The target is an endoribonuclease L-PSP family protein from Gammaproteobacteria.

Target sequence: MTIKRIHPSERFCEISIYNGIAYFAGQVPEETLEKNAYEQTKEVLSLIDKLLAEIGSHKGNILNAQIFLADMQDYAQLNQAWDEWVDRSNPPSRATVEAKLAVPEWKVEIVITAAV

Starting binder sequence: GIEEYTVNLPNPKKFAKNLSPEDKKKAKKAIEKVIKKADLIDVTPKTAVRIMRRLAREAKAAGDPEYLKSQSLYLRDKDGKLVKVTGRLN

Backbone model:
């Protein structure tokens, strides 16, 4: 049994895969840094879809989503984007908490695990 | 060891912020040359630039004054060997 690592850098990789489960680095906005939490969440979910596709998986295989919001007042905007995106036949387990994020412009960070 | 490649990236002051579409295209083309030369797999120029920009943003937020100098990735070639790619910003 080996660990496959996707897009490694000096400090972390974007995805670690072991025993049929993919563990993702937290996904954060890139192009929507000046936008509200709804737009930032849409971008983050789009990045998640692209990464899932790279490893031959899809959003219906997501096991768990840990969501971090910089400000819990953005909960409704998060859920608006989430509800437009989620696979309603195969929703992941989910937790949402408030946390100070590493970059002040980030309003949302999402960490998932997924079956591969 | 590890084979290493260096690529020059545009606009160090804006790399961690909002790059213009032109600067994004330049960064992607620079990375594309290394991907082809080193026979790298499972990476696109867009993905490499995205990850390097994330690393720069994190370093900037941490107060690292060197965030404008370079960012590095470890990628794989067609033989599965690890290759270090460093994007230099000046």
């Amino acid at each position: 049994m080996t660990i496959k690592r996707i897009h490694p850098s000096e400090r972390f990789c974007e995805i670690s895969i072991y025993n049929g489960i993919a563990y993702f680095a937290g996904q954060v906005p890139e192009e929507t840094l000046e936008k509200n939490a709804y737009e930032q969440t849409k971008e983050v979910l789009s990045l998640i879809d692209k990464l899932l596709a790279e490893i031959g998986s899809h959003k219906g295989n997501i096991l768990n989503a840990q969501i971090f919001l910089a400000d819990m007042q953005d909960y409704a905007q998060l859920n608006q984007a989430w509800d437009e995106w989620v696979d309603r036949s195969n929703p992941p387990s989910r937790a949402t908490v408030e946390a100070k994020l590493a970059v002040p412009e980030w309003k949302v960070e999402i960490v998932i695990t997924a079956a591969v | 060891g590890i084979e290493e490649y260096t690529v020059n990236l545009p606009n160090p002051k804006k790399f961690a912020k909002n790059l213009s579409p032109e600067d994004k295209k330049k960064a992607k083309k620079a990375i594309e040359k290394v991907i082809k030369k080193a026979d790298l797999i499972d990476v696109t120029p867009k993905t490499a630039v995205r990850i390097m920009r994330r690393l720069a943003r994190e370093a900037k937020a941490a107060g690292d004054p060197e965030y404008l100098k370079s960012q590095s990735l470890y990628l794989r070639d067609k033989d599965g060997k690890l290759v270090k790619v460093t994007g230099r910003l000046n």

All structures and binding outcomes described here are computed predictions, and none has been measured.

## Design 1: Positions 47, 54 and 55

Thr47→Ile, Arg54→Val and Leu55→Val alter the binder's second helix. Thr47 rests on target His7 and Leu55 on target Phe12, while Arg54 meets the target's Gly26 backbone, Val28 and Glu109. The design ranks worse than the start and is dropped. No reliable bound structure emerges. Valine lacks arginine's reach and charge, a plausible cause, though the mutations cannot be separated.

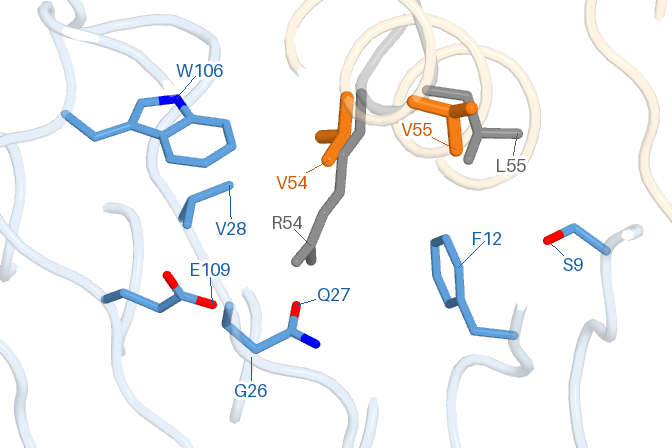
Arg54→Val and Leu55→Val near target Phe12, Val28 and Glu109, with old side chains gray, new ones orange and target residues blue. These views use one predicted model apiece and draw its polar contacts as dashes; the description keeps to bonds found in a majority of the models.

## Design 2: Positions 16, 18 and 44

Ala16→Lys, Asn18→Gly and Thr44→His fall in binder loops. Of the old residues, only Asn18 has a steady contact, a hydrogen bond to target Glu34. The combination is expected to enhance affinity and becomes the best design so far.

Gly18 gives up that bond, but Lys16 lies against target Glu34 and Glu105. His44 makes a backbone hydrogen bond to target His7, as binder Asp42 loses its own, and touches target Glu54. Positive charge near glutamates and broader contact around target Glu54 may both help.

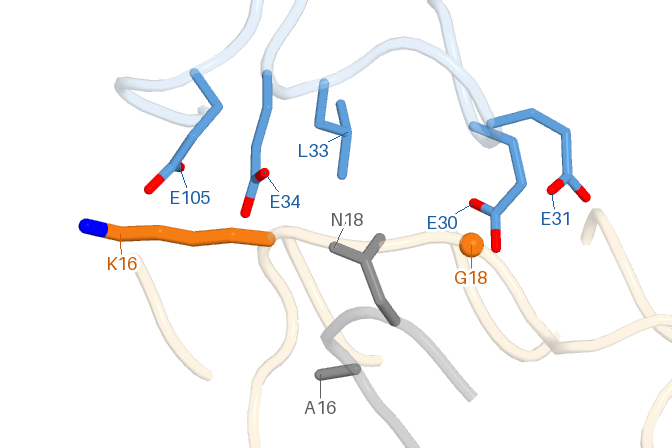
Asn18→Gly and Ala16→Lys beside target Glu30, Glu31, Glu34 and Glu105.

## Design 3: Positions 19 and 68

Leu19→Thr changes a loop residue that grazes target Glu31, and Leu68→Ala a third-helix residue with no lasting target contact. This is a better predicted binder, and both mutations are kept. Thr19 hydrogen-bonds to target Glu31 through backbone and side chain, while Ala68 stays off the interface. A small hydroxyl residue probably suits this acidic loop better than leucine, although position 68 could act indirectly.

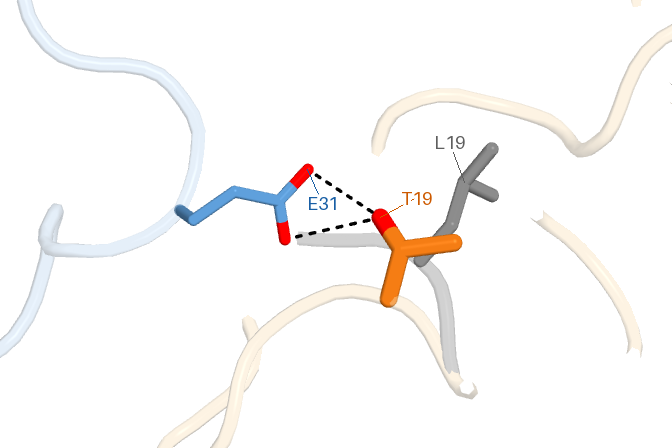
Leu19→Thr next to target Glu31.

## Design 4: Positions 42 and 51

Asp42→Gly replaces a loop residue salt-bridged to target Lys4, and Ile51→Val shortens a second-helix residue lying on target His7 and Glu14. The pair is predicted to destabilize the complex greatly and is discarded. Gly42 only skims target His7, and Val51 keeps just the contact with target Glu14. The lost charge pair, the looser packing or both are likely responsible.

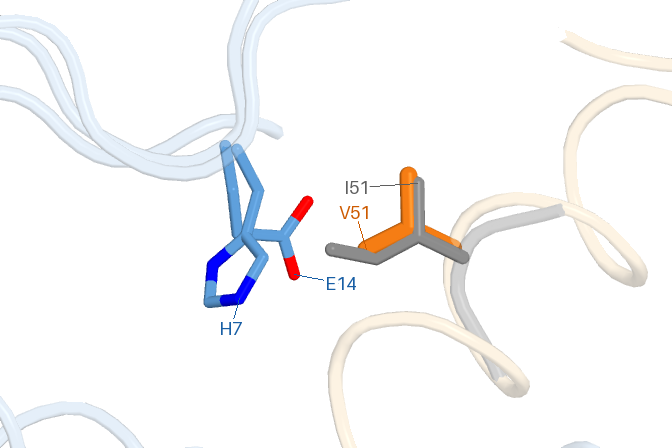
Ile51→Val with target His7 and Glu14.

## Design 5: Positions 16 and 53

Lys16→Tyr and Arg53→Tyr exchange charges for rings. Lys16 now only brushes target Glu34, while Arg53, in the second helix, pairs with target Glu30 and Glu31. Predicted affinity is about unchanged, so the best design so far stands. Tyr16 leans on target Glu105, and Tyr53 finds no steady partner. New contacts from binder Lys17, Thr19 and Lys24 may offset the losses, or Arg53's salt bridges may be worth little.

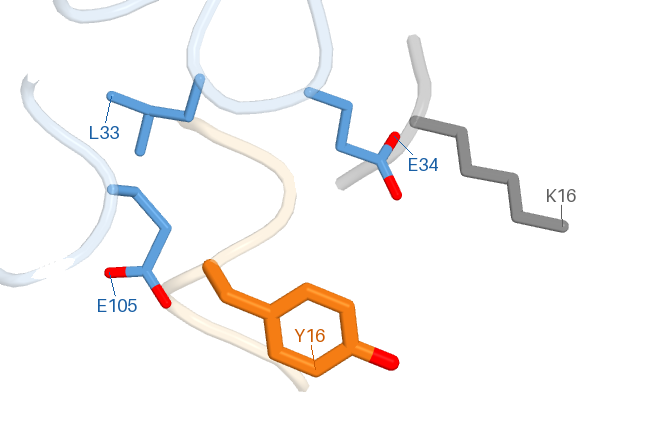
Lys16→Tyr near target Leu33, Glu34 and Glu105, with the old binder laid onto the new pose.

## Design 6: Positions 16 and 73

Lys16→Ala trims the residue brushing target Glu34, and Leu73→Pro replaces a second-strand residue that touches target His7 and Ser9. The result ranks far worse and is set aside, with no dependable placement on the target. Proline is the likelier cause: it lacks an amide hydrogen and fits strands poorly, and neighboring binder Tyr74 bonds backbone to backbone with target Pro8.

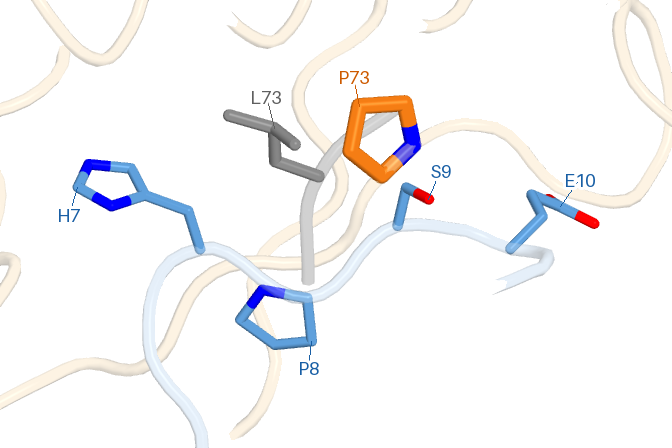
Leu73→Pro near target His7 through Glu10, with the variant laid onto the earlier design's pose.

## Design 7: Positions 46 and 67

Lys46→Glu reverses a second-helix charge close to target Lys50, and Tyr67→Lys replaces a third-helix ring resting on target Arg11. Together they are computed to be favorable and are carried forward.

Glu46 forms a salt bridge with target Lys50, and binder Thr19 shifts its backbone bond to target Glu30. Lys67 sits near the similarly charged target Arg11, so turning repulsion into attraction at position 46 is the more natural explanation, though it is not tested alone.

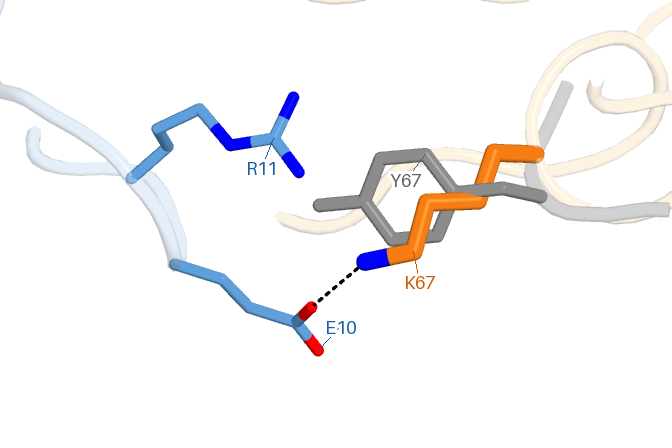
Tyr67→Lys beside target Glu10 and Arg11.

## Design 8: Positions 50 and 55

Arg50→Ile and Leu55→Gly shrink two second-helix residues. Arg50 pairs with target Glu14, hydrogen-bonds to target Gln27 and touches target Glu30 and Leu47; Leu55 covers target Phe12. The design ranks about the same and is not adopted. Ile50 scarcely reaches target Leu47, and Gly55 has no steady contact. However, binder Arg54 and Arg57 gain salt bridges to target Glu14 and Glu30 respectively, which may compensate.

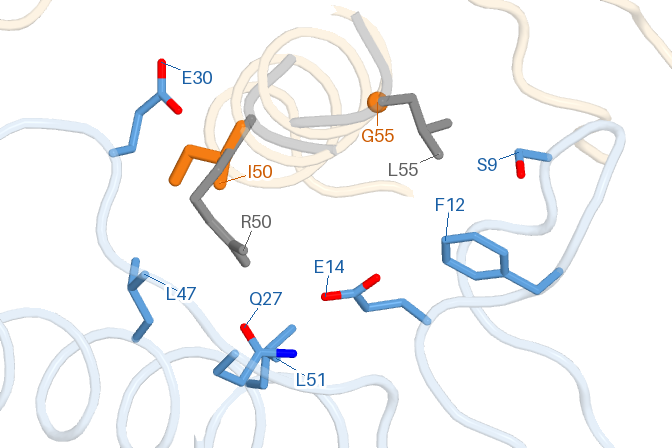
Arg50→Ile and Leu55→Gly among target Phe12, Glu14, Gln27 and Leu47.

## Design 9: Positions 50, 55 and 75

Arg50→Gln and Leu55→Met change the same partners of target Glu14 and Phe12, while Leu75→Gln changes a second-strand residue lying on target His7. This is a far poorer predicted binder and is rejected. Without a trustworthy bound structure, contacts cannot explain why. Since positions 50 and 55 have just tolerated replacement, suspicion falls on the loss of Leu75 or on these particular substitutes.

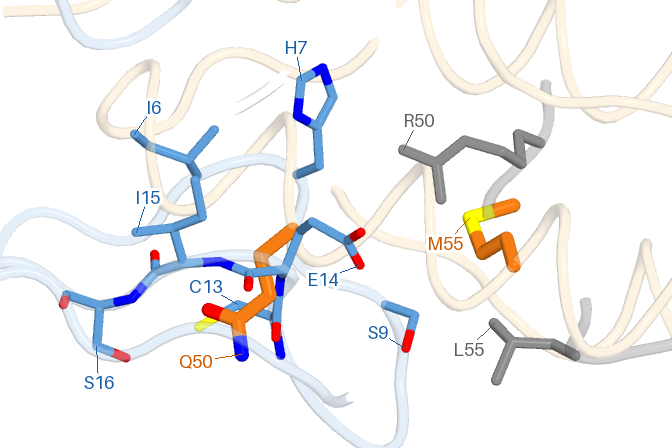
Arg50→Gln and Leu55→Met near target His7, Ser9 and Glu14, with the variant laid onto the earlier design's pose.

## Design 10: Positions 53, 55 and 82

Arg53→Met replaces a salt-bridge partner of target Glu30, Leu55→Gly removes the side chain on target Phe12, and Leu82→Lys alters a third-strand residue off the interface. The set is predicted to stabilize the complex and becomes the best design so far.

The new residues hardly meet the target, with only Met53 grazing its Glu30. As in design 8, which shares Gly55, binder Arg54 pairs with target Glu14 and binder Arg57 with target Glu30; here Arg54 also leaves target Glu109. Removing leucine may allow this rearrangement, this time with binder Arg50 still present.

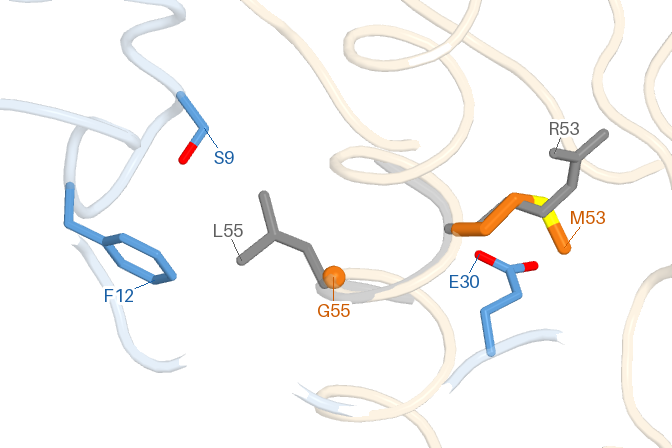
Arg53→Met and Leu55→Gly with target Ser9, Phe12 and Glu30.

## Design 11: Positions 57 and 75

Arg57→Met changes a second-helix residue that pairs with target Glu30 and touches target Leu33. Leu75→Met changes one now in light contact with target His7 and Pro8. The mutations are expected to reduce affinity and are not kept. Met57 nestles against target Leu33, Val103 and Trp106, while Met75 disengages. The extra hydrophobic contact apparently does not repay the losses at target Glu30, which include a hydrogen bond from binder Thr19.

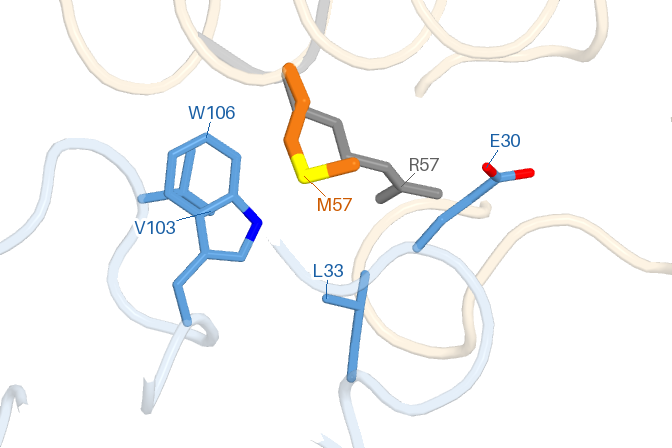
Arg57→Met among target Glu30, Leu33, Val103 and Trp106.

## Design 12: Positions 43, 48 and 67

Val43→Pro and Ala48→Ser alter a loop residue resting on target His7 and a helix residue just reaching it. Lys67→Arg changes a residue now paired with target Glu10. The combination is computed to be strongly unfavorable and is dropped.

Pro43 leaves the target, and its binder neighbors Asp42 and His44 lose their bonds to target Lys4 and His7, suggesting a distorted loop. Arg67 lies near target Arg11, possibly adding repulsion.

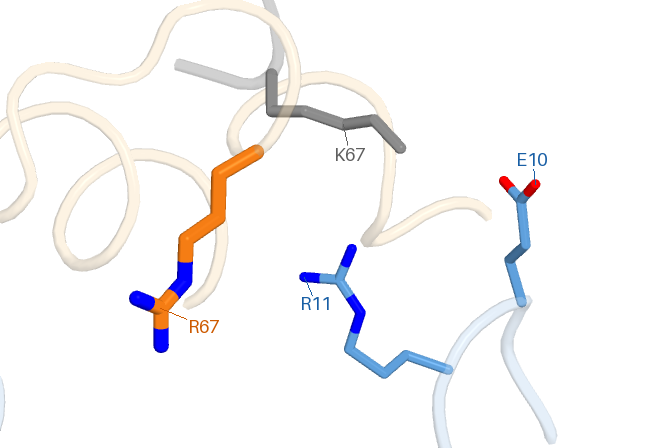
Lys67→Arg beside target Glu10 and Arg11.

## Design 13: Positions 16, 43 and 44

The mutations are Lys16→Tyr, Val43→Arg and His44→Gln. Lys16 touches target Glu105, Val43 and His44 both engage target His7, and His44 also meets target Glu54. The design ranks far worse than the best design so far, which stays.

Tyr16 preserves its contact, and Gln44 touches both partners but lacks the backbone bond. Arg43 has no steady contact, and binder Asp42 again loses target Lys4. Because Tyr16 appears tolerated in design 5, the binder's 42–44 loop is the probable source.

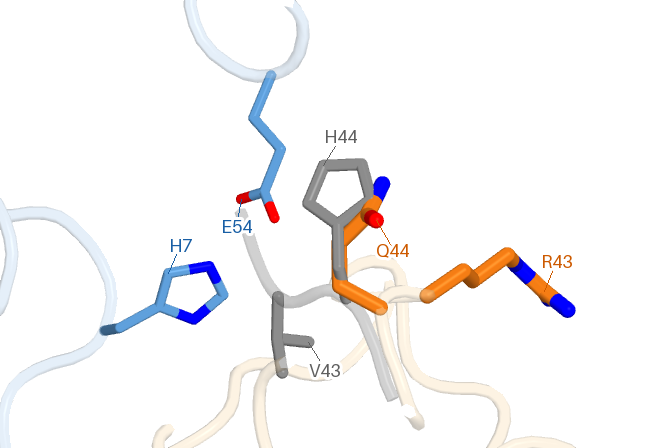
His44→Gln and Val43→Arg near target His7 and Glu54.

## Design 14: Positions 50 and 54

Arg50→Leu and Arg54→Tyr replace both arginines paired with target Glu14. Arg50 also contacts target Gln27 and Leu47, and Arg54 lies against target Phe12, Val28 and Trp106. The pair is expected to reduce affinity sharply and is discarded. No convincing complex is modelled. Unlike in design 8, Arg54 cannot cover for Arg50, which may leave target Glu14 without a countercharge.

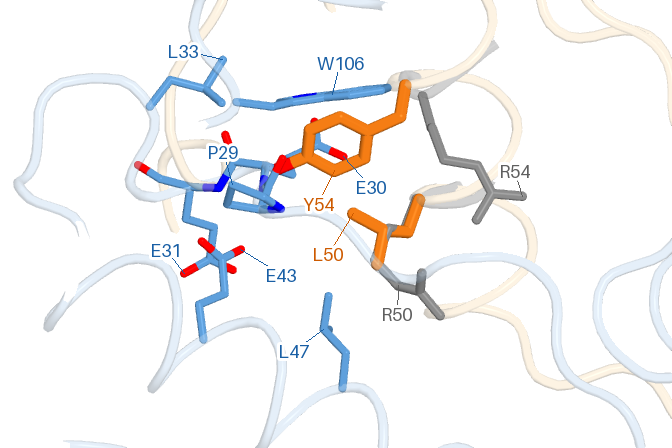
Arg54→Tyr and Arg50→Leu near target Glu30, Leu47 and Trp106, with the variant laid onto the earlier design's pose.

## Design 15: Positions 44, 47 and 51

His44→Ser, Thr47→Asn and Ile51→Val all change residues around target His7; the first two also contact target Glu54, and the third target Glu14. This is a much poorer predicted binder and is not retained.

Ser44 hydrogen-bonds to target Glu54 and Asn47 to target His7, but position 44 loses its backbone bond and Val51 only grazes target Glu14. New polar bonds seem a poor substitute for the earlier fit, and valine again falls short of target His7.

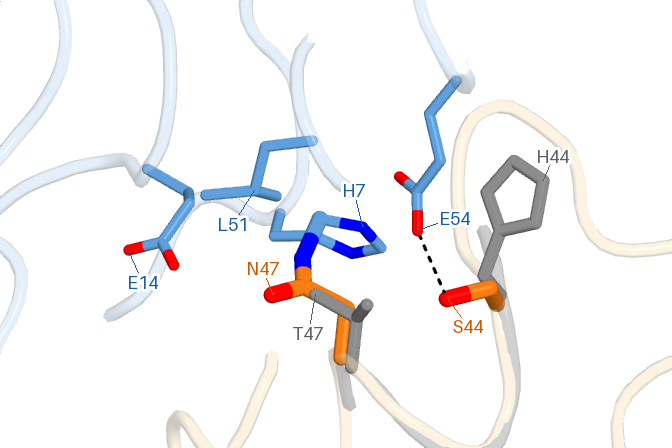
Thr47→Asn and His44→Ser with target His7, Glu14, Leu51 and Glu54.

## Design 16: Positions 18, 19 and 74

Gly18→Tyr and Thr19→Tyr add bulk where Gly18 skims the target's acidic loop and Thr19 hydrogen-bonds to its Glu30. Tyr74→Thr shortens the strand residue bonded to target Pro8 and lying across target Ser9 and Glu10. The set is predicted to destabilize the complex severely and is rejected.

Tyr18 touches target Glu31, but Tyr19 holds no steady contact, and Thr74 keeps only its backbone bond. Lost loop bonds and lost ring packing could each matter.

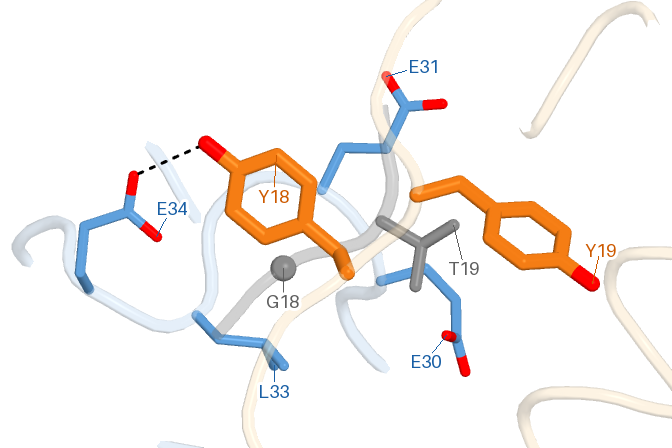
Gly18→Tyr and Thr19→Tyr beside target Glu30, Glu31, Leu33 and Glu34.

## Design 17: Positions 16 and 42

Lys16→Arg changes the residue on target Glu105, and Asp42→His the salt-bridge partner of target Lys4. The pair is computed to be unfavorable and is dropped. Arg16 adds a salt bridge to target Glu105, whereas His42 merely brushes target His7. The new charge pair seems worth less than the lost one, consistent with design 4.

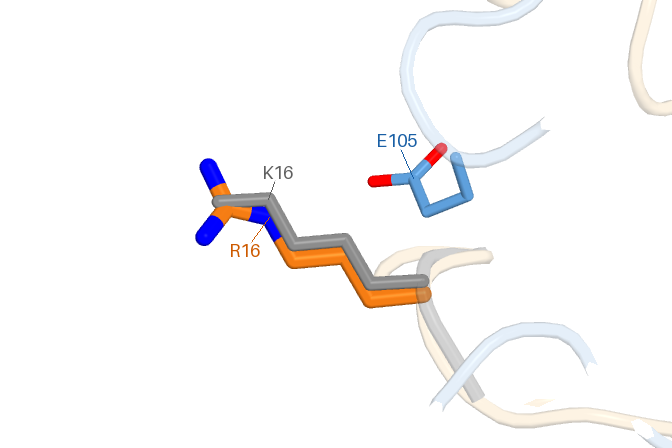
Lys16→Arg next to target Glu105.

## The resulting binder

Design 10 is the best overall and ranks far better than the start. It carries Ala16→Lys, Asn18→Gly, Leu19→Thr, Thr44→His, Lys46→Glu, Arg53→Met, Leu55→Gly, Tyr67→Lys, Leu68→Ala and Leu82→Lys.

Final binder sequence: GIEEYTVNLPNPKKFKKGTSPEDKKKAKKAIEKVIKKADLIDVHPETAVRIMMRGAREAKAAGDPEKAKSQSLYLRDKDGKKVKVTGRLN

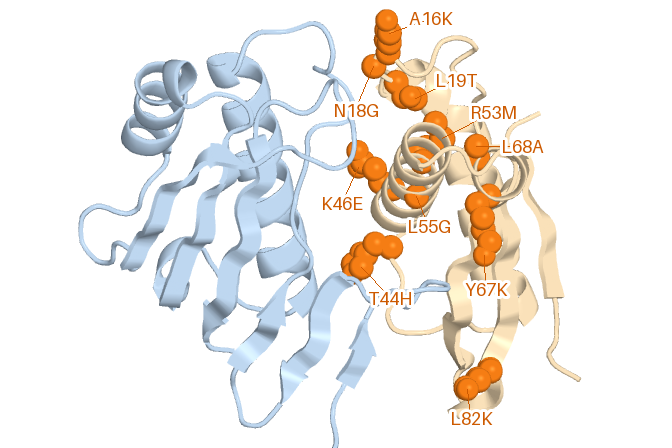
The whole final complex, with the target pale blue, the binder pale orange and side chains that differ from the start as orange spheres.

## What this target wants from a binder

Because the mutations come in groups, preferences at single positions are inferences. The predictions favor a close fit around target His7, supplied by binder Val43, His44, Thr47 and Ile51. Nearby, they favor acidic residues at binder positions 42 and 46, facing target Lys4 and Lys50. Binder Leu73 and Tyr74 extend this patch along target residues 8–10 with nonpolar packing and a backbone bond.

For the target's acidic surface, the predictions favor long, positive side chains: binder Arg50 and Arg54 at target Glu14, and binder Arg57 at target Glu30, supported by a small hydrogen-bonding residue at binder position 19. Binder Arg53 and Leu55 appear dispensable, and position 16 appears fairly tolerant.

The predictions disfavor designs that put proline at binder position 43 or 73, crowd positions 18 and 19 with rings, shorten Ile51, or remove the charge at 42, 54 or 57.